# Substitutions in a nanobody against a Deinococcus monooxygenase family protein

The target is an antibiotic biosynthesis monooxygenase family protein from Deinococcus.

Target sequence: MYARVVMVMIRQGKTEGTVEIFQDALIPVLREQAGFRGARLLTDANSGKGLMITLWESEAQMRANEASGFFREQLARFAPVLSAPPSAEHYEVSVSV

Starting nanobody, numbered sequentially along the chain: QVQLQESGGGLVQAGGSLRLSCAASGRVANADAMAWFRQTPGKEREFVAAIIKSRGITLYADSVKGRLTISRGNAKNTVSLQMNVLKPDDTAVYYCAADHSTPSRLTFYWGQGTQVTVSS

In silico complex, binder last:
């Protein structure tokens, strides 16, 4: 199982709006993606920092999702609630409970 | 070396137009996503517009929709921001951003910015 971890900076007062976009717009289209296994959104209202975590059955499926441009398109839809462009890193999930 | 060169900023009267340009080279020469952000002193940077070349998609902040247009420039690895019906509230430093992708990460790089000043 692999994870894509997106680091974001959320504009002041936009944490709730970011949660709504993630829940209502992003998750439904993620469920249609091959190999999608789950997602987490972590937020800290004090710092404005957030982590958008998507879980994938295989590294290949995660990379195919990224290479298609789907991921960049979805990130761009968050841009109005962000104070900076996001960054993303990839991890193998070594332990899951 | 990463190079993002913004140009086209300046002073303009309200209701006027400007065209900004950004050229990407080095690590961002083949960027798929390019974007404009702007910042006024004492405020957070805010999103203006983005283009995703692989998807053929453009996106805009609500505050600029219908007035500003992002498009590919004439030269490869450039984008333009056509700014029409400018308002004093559009006064800001405009920053170009472009992505760089490796197998393990995606990062955005910033230009130095170009000043746009709209006088009433």
């Amino acid at each position: 199982m692999y994870a894509r971890v997106v680091m974001v900076m959320i504009r002041q007062g936009k944490t709730e709006g970011t949660v709504e976009i993630f829940q209502d717009a992003l998750i439904p289209v993620l469920r249609e993606q091959a190999g999608f296994r789950g997602a987490r959104l972590l937020t800290d209202a004090n710092s404005g920092k957030g982590l958008m975590i998507t879980l994938w059955e295989s590294e290949a499926q995660m990379r195919a999702n990224e290479a298609s441009g789907f991921f960049r398109e979805q990130l761009a839809r968050f841009a109005p609630v962000l104070s900076a462009p996001p960054s993303a890193e990839h991890y193998e999930v070594s332990v899951s409970v | 070396q990463v190079q993002l060169q913004e140009s086209g900023g300046g002073l303009v009267q309200a209701g006027g137009s400007l065209r900004l340009s950004c050229a990407a080279s080095g690590r961002v020469a083949n960027a798929d996503a390019m974007a404009w952000f702007r910042q006024t002193p004492g405020k957070e940077r805010e999103f203006v517009a983005a283009i995703i070349k692989s998807r053929g998609i453009t996106l805009y902040a609500d505050s600029v929709k219908g007035r500003l247009t992002i498009s590919r420039g004439n030269a490869k690895n450039t984008v333009s921001l056509q700014m029409n019906v400018l308002k004093p509230d559009d006064t800001a430093v405009y920053y170009c951003a472009a992505d760089h992708s490796t197998p393990s990460r995606l990062t955005f790089y910033w230009g130095q910015g170009t000043q746009v000043t709209v006088s009433s």

All structures and binding changes here are computational predictions, not experimental observations.

## The CDR loops and target Arg72

Q: Is the nanobody mutant p.Ser101Val+p.Leu106Tyr an improvement over the starting design?

A: No, its predicted binding is on par. In CDR3, Tyr106 keeps leucine's backbone hydrogen bond with target Ala88 and adds packing against target Phe71, Arg72 and Leu75. Val101, like serine, only grazes the target. The aromatic ring fits without an evident benefit, and the starting design stays.

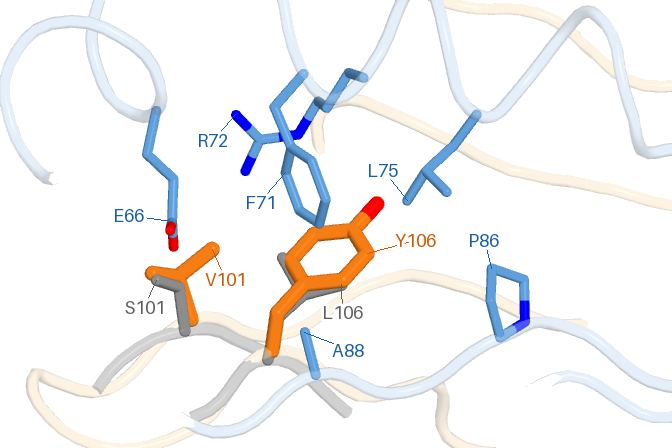
Binder p.Leu106Tyr+p.Ser101Val near target Glu66, Phe71, Arg72 and Ala88, with old side chains gray, new ones orange and target residues blue. Throughout, dashed lines are the polar contacts of just the one model drawn; the text goes by what most predictions agree on, which may be fewer bonds.

Q: How does p.Ile52Lys+p.Ser54Tyr+p.Asp99Trp+p.Arg105Glu bind compared with the best design so far?

A: It is predicted to bind far more weakly, with no reliable placement on the target. Originally, binder Ile52 and Asp99 meet target Arg72 through packing and a salt bridge, while binder Arg105 pairs with target Glu89. Lys52 and Glu105 could each face a like charge, and Trp99 cannot form the bridge.

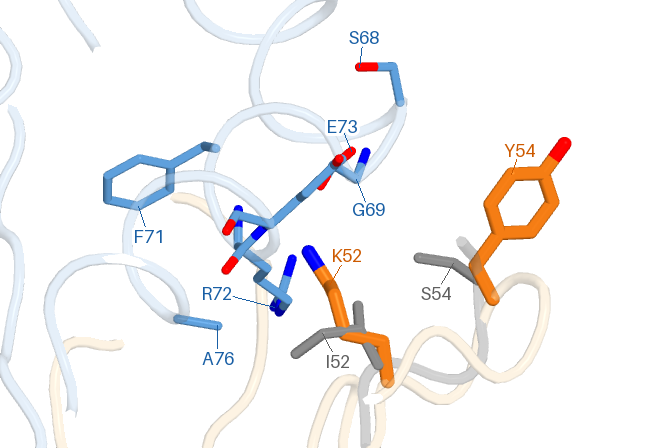
Binder p.Ile52Lys+p.Ser54Tyr overlaid on the earlier pose, near target Gly69, Arg72 and Glu73.

Q: Does p.Ala33Tyr+p.Ile57His strengthen the nanobody's hold?

A: No, predicted binding gets weaker. Tyr33 in CDR1 reaches target Ala76, and His57 in CDR2 adds a hydrogen bond to target Glu73, where isoleucine only packed. However, binder Asp32 loses its salt bridge with target Arg72. The bulky tyrosine may disturb its surroundings, though neither substitution is tested alone.

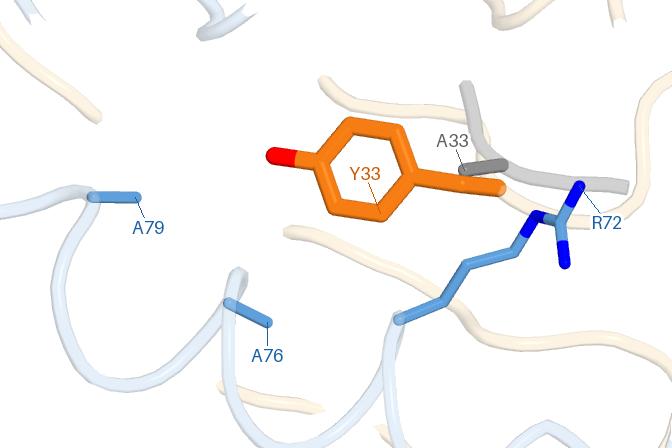
Binder p.Ala33Tyr near target Arg72, Ala76 and Ala79.

Q: Does p.Lys53Leu+p.Ser101Glu+p.Ser104Arg+p.Thr107Ile improve on the best design so far?

A: No, it is predicted to be about equal. Binder Glu101 gains a salt bridge with target Arg72 but sits near the negative target Glu66, so the effects may cancel. Binder Arg104 keeps serine's backbone bond with target His90, while Leu53 and Ile107 make little or no contact.

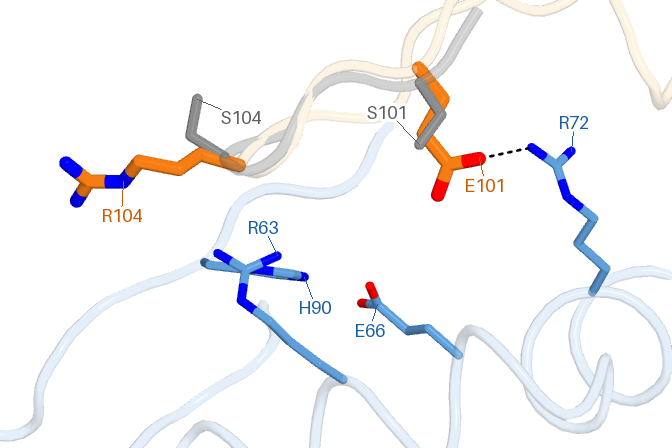
Binder p.Ser104Arg+p.Ser101Glu near target Arg63, Glu66, Arg72 and His90.

## Contacts along the target's helices and strand

Q: How does binding change with p.Asp32Glu+p.Arg55His+p.Leu106Gln+p.Phe108Leu?

A: It is predicted to be much weaker, and the complex cannot be modelled with confidence. The original binder residues contact target Arg72, Glu73, Ala88 and Pro85, respectively. Histidine is shorter than arginine and mostly uncharged, so losing the bridge from binder Arg55 to target Glu73 is one plausible cause.

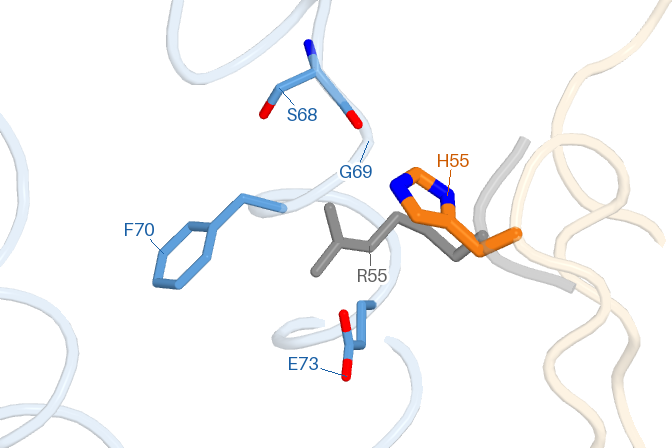
Binder p.Arg55His overlaid on the earlier pose, near target Ser68, Gly69 and Glu73.

Q: Does p.Asp99Leu+p.Ser104Arg+p.Arg105Leu+p.Leu106Phe tighten binding?

A: No, predicted binding falls sharply, and no dependable pose emerges. Leucines at binder positions 99 and 105 cannot make the former salt bridges with target Arg72 and Glu89. Binder Arg104 and an aromatic residue at 106 were tolerated earlier, which points tentatively to the lost charges.

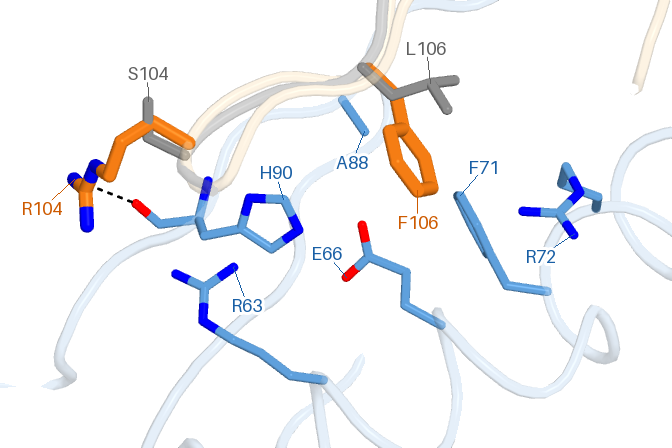
Binder p.Leu106Phe+p.Ser104Arg near target Phe71, Arg72, Ala88 and His90.

Q: Is p.Ile57Thr+p.Arg105Gly an improvement over the best design so far?

A: Yes, it is a predicted improvement and becomes the best design so far. Binder Thr57 still packs against target Glu73 and adds a hydrogen bond, as suits a hydroxyl beside a carboxylate. Binder Gly105 gives up the bridge with target Glu89, but its flexibility may help neighboring Leu106, which now contacts target Arg72. The bridge from framework Glu46 to target Arg11 also goes, so both bridges appear dispensable.

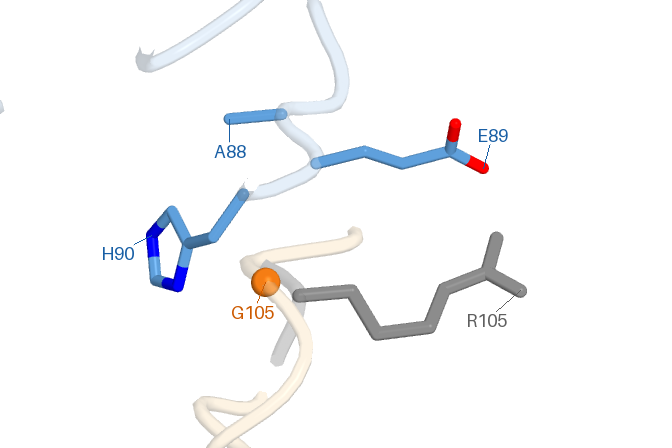
Binder p.Arg105Gly beside target Ala88, Glu89 and His90.

Q: How does p.Thr57Ala+p.Gly105Asn compare with the best design so far?

A: It is expected to bind more weakly. Binder Ala57 lacks the hydroxyl and loses both the hydrogen bond and the packing with target Glu73. Binder Asn105 adds no firm contact, while nearby Pro103 loses its backbone bond to target His90. Either substitution could be responsible.

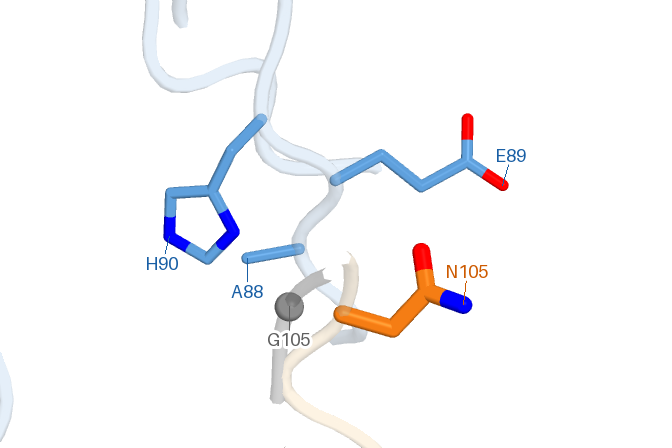
Binder p.Gly105Asn beside target Ala88, Glu89 and His90.

## CDR2 at target Glu73 and CDR3 along the strand

Q: Does p.Arg55His+p.Leu59Ile+p.Ser104Gly+p.Gly105Ser strengthen binding?

A: No, modelled binding weakens. Binder His55 loses arginine's bridge to target Glu73, and Thr57 lets go of that glutamate too. This probably outweighs binder Ile59 extending its packing from target Ala76 to Pro80. Binder Gly104 keeps the backbone bond with target His90, and Ser105 hardly makes contact.

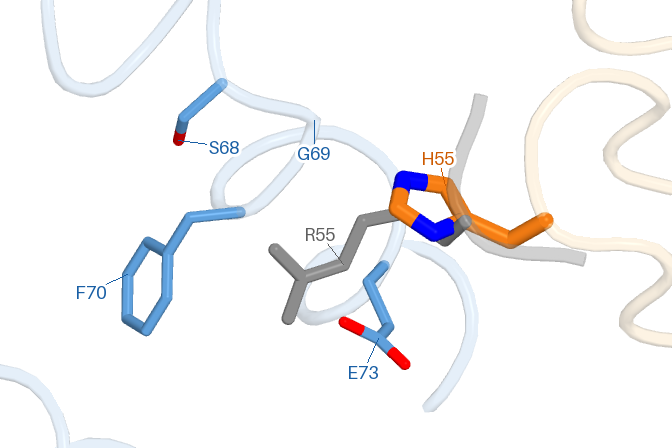
Binder p.Arg55His near target Ser68, Gly69, Phe70 and Glu73.

Q: Is p.Asp32Glu+p.Arg55Pro+p.Gly105Pro+p.Leu106Val an improvement?

A: No, it is predicted to be a large step backward. Binder Pro55 makes no lasting contact, Thr57 releases target Glu73, and Ile52 leaves target Arg72. Binder Glu32 still meets target Arg72, and Pro105 and Val106 pack against target Glu89 and Phe71, respectively. That packing apparently cannot compensate for the loosened CDR2.

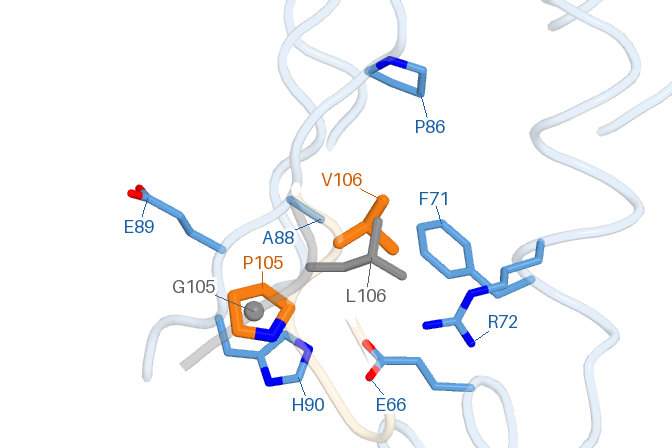
Binder p.Leu106Val+p.Gly105Pro near target Phe71, Arg72, Ala88 and Glu89.

Q: How does p.Ser104Arg+p.Phe108Pro bind relative to the best design so far?

A: It is predicted to bind about as well and is not carried forward. Binder Arg104 again preserves the backbone bond with target His90, which needs no particular side chain. Binder Pro108 takes over phenylalanine's packing on target Pro85 and Pro86 and adds Ser87, suggesting that an aromatic ring is optional here.

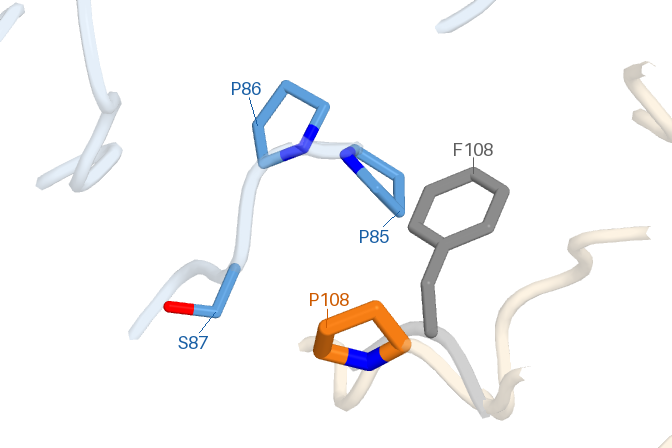
Binder p.Phe108Pro beside target Pro85, Pro86 and Ser87.

Q: Does p.Ile52Gly+p.Arg55Asn+p.Thr57Ile+p.Phe108Tyr give a firmer hold?

A: No, the predicted hold is far weaker. Binder positions 52, 55 and 57 all lose steady contact, giving up the packing on target Arg72 and the polar bonds to target Glu73. Binder Tyr108 packs as phenylalanine did, so the CDR2 substitutions are the likelier cause.

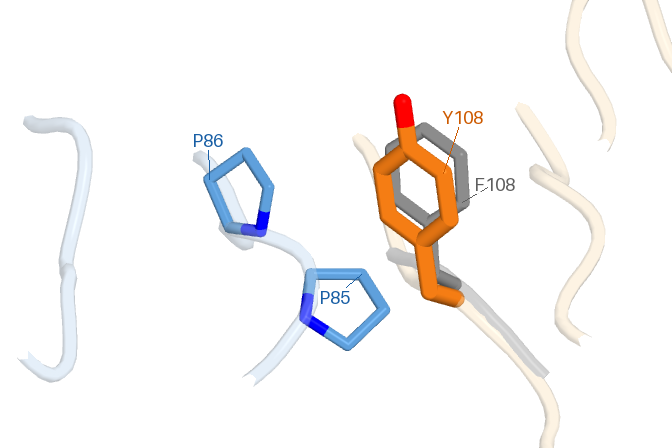
Binder p.Phe108Tyr beside target Pro85 and Pro86.

Q: Is p.Asp32His+p.Arg55His better than the best design so far?

A: No, it is a step backward in predicted binding. Binder His32 packs on target Arg72 as aspartate did, but His55 merely brushes target Glu73 and forms no salt bridge. This again suggests that position 55 needs arginine's reach and charge.

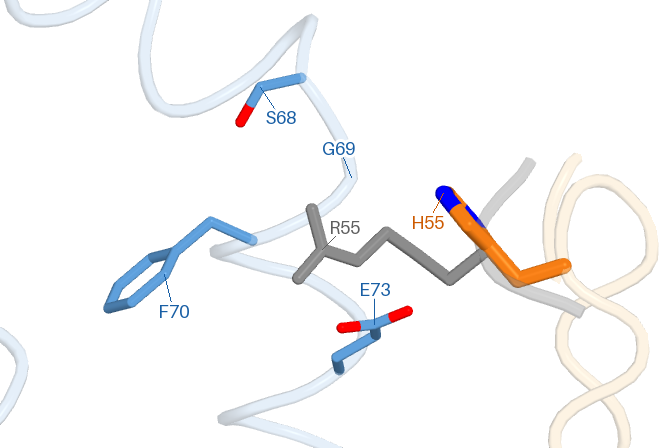
Binder p.Arg55His near target Ser68, Gly69 and Glu73.

## CDR3 and the neighboring loops

Q: How does p.Ala33Ser+p.Ile52Arg+p.Ser104Ala+p.Phe108Asn affect binding?

A: Predicted binding is much weaker, with no trustworthy pose. Binder Arg52 would put a positive charge where isoleucine rested against target Arg72, and polar Asn108 seems a poor partner for target Pro85 and Pro86. Ser33 and Ala104 are milder changes, but without a pose these explanations remain tentative.

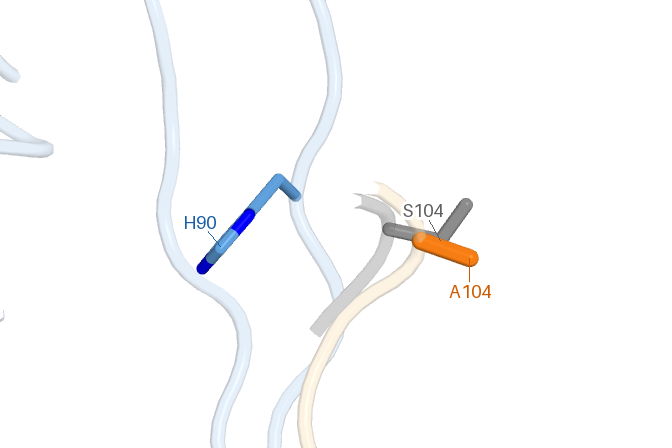
Binder p.Ser104Ala overlaid on the earlier pose, beside target His90.

Q: Does p.Asp32Asn+p.Thr102Ser+p.Ser104Lys+p.Gly105Pro strengthen binding?

A: No, computed binding drops steeply. Binder Lys104 bridges to target Glu89 and Pro105 packs along the strand, but the backbone bonds from binder positions 103 and 104 to target Arg63 and His90 disappear. Binder Asn32 and Ser102 make little or no contact. Rigid proline may distort a loop whose backbone bonds matter more than the new bridge.

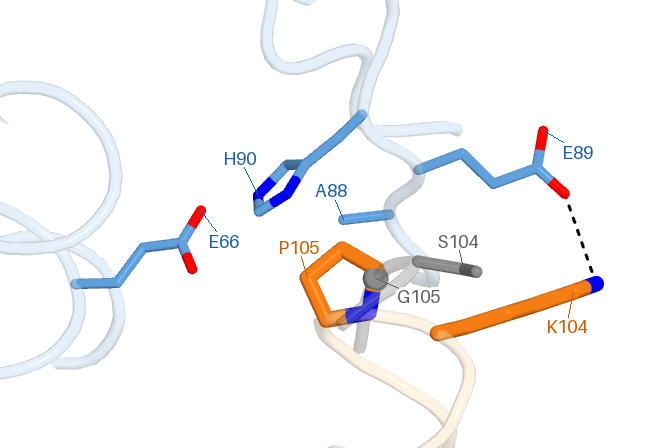
Binder p.Gly105Pro+p.Ser104Lys near target Ala88, Glu89 and His90.

Q: Is p.Leu59Ile+p.Thr102Val+p.Pro103Lys+p.Phe108Leu an improvement over the best design so far?

A: Yes, it is a predicted improvement and is carried forward. Binder Lys103 keeps proline's backbone bonds and adds a salt bridge with target Glu59, despite lying near the positive target Arg63. Binder Val102 gains a backbone bond to that arginine, while Ser101 and Gly105 bond to target Glu66 and His90, respectively. Binder Ile59 spreads its packing from target Ala76 to Arg77 and Pro80, although Leu108 only skims target Pro85. No substitution can be credited individually.

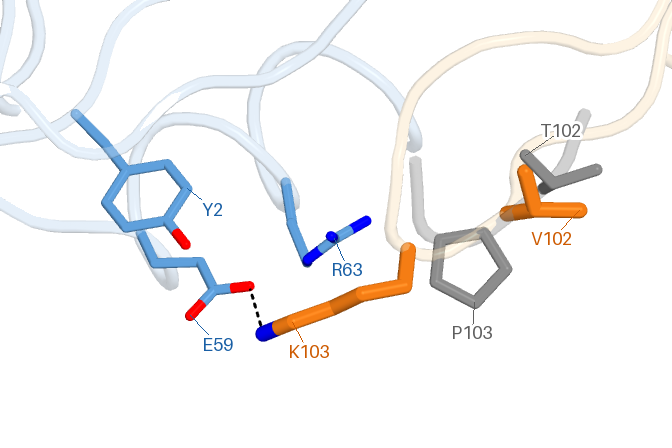
Binder p.Pro103Lys+p.Thr102Val near target Tyr2, Glu59 and Arg63.

## What the target wants from a binder

The best design overall carries p.Ile57Thr+p.Leu59Ile+p.Thr102Val+p.Pro103Lys+p.Arg105Gly+p.Phe108Leu. It has a confidently modelled interface and is predicted to bind far better than the starting nanobody.

Final sequence: QVQLQESGGGLVQAGGSLRLSCAASGRVANADAMAWFRQTPGKEREFVAAIIKSRGTTIYADSVKGRLTISRGNAKNTVSLQMNVLKPDDTAVYYCAADHSVKSGLTLYWGQGTQVTVSS

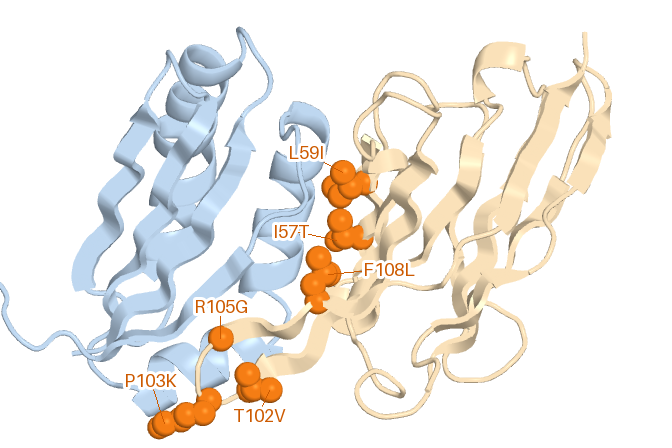
The final complex, with the target pale blue, the binder pale orange and side chains that differ from the start as orange spheres.

At the helix bearing target Arg72 and Glu73, the predictions favor complementary charges supported by packing. Binder Asp99 and hydrophobic Ile52 meet the arginine, while the long, positive Arg55 and the hydroxyl of Thr57 meet the glutamate. Nonpolar binder Ile59, Phe47, Phe37 and Trp110 cover the surface from target Ala76 to Pro85.

In CDR3, the predictions favor backbone hydrogen bonds to target Arg63, Ala88 and His90. Glycine suits binder position 105, a sizeable hydrophobic residue suits 106, and lysine at 103 can reach target Glu59. Positions 104 and 108 tolerate some variety.

They disfavor replacing binder Ile52, Arg55 or Asp99, or putting proline at 105. Every such mutant has weaker predicted binding, though each carries other substitutions too. New contacts seem to help only when the hold on target Arg72 and Glu73 and the backbone pairing of CDR3 survive.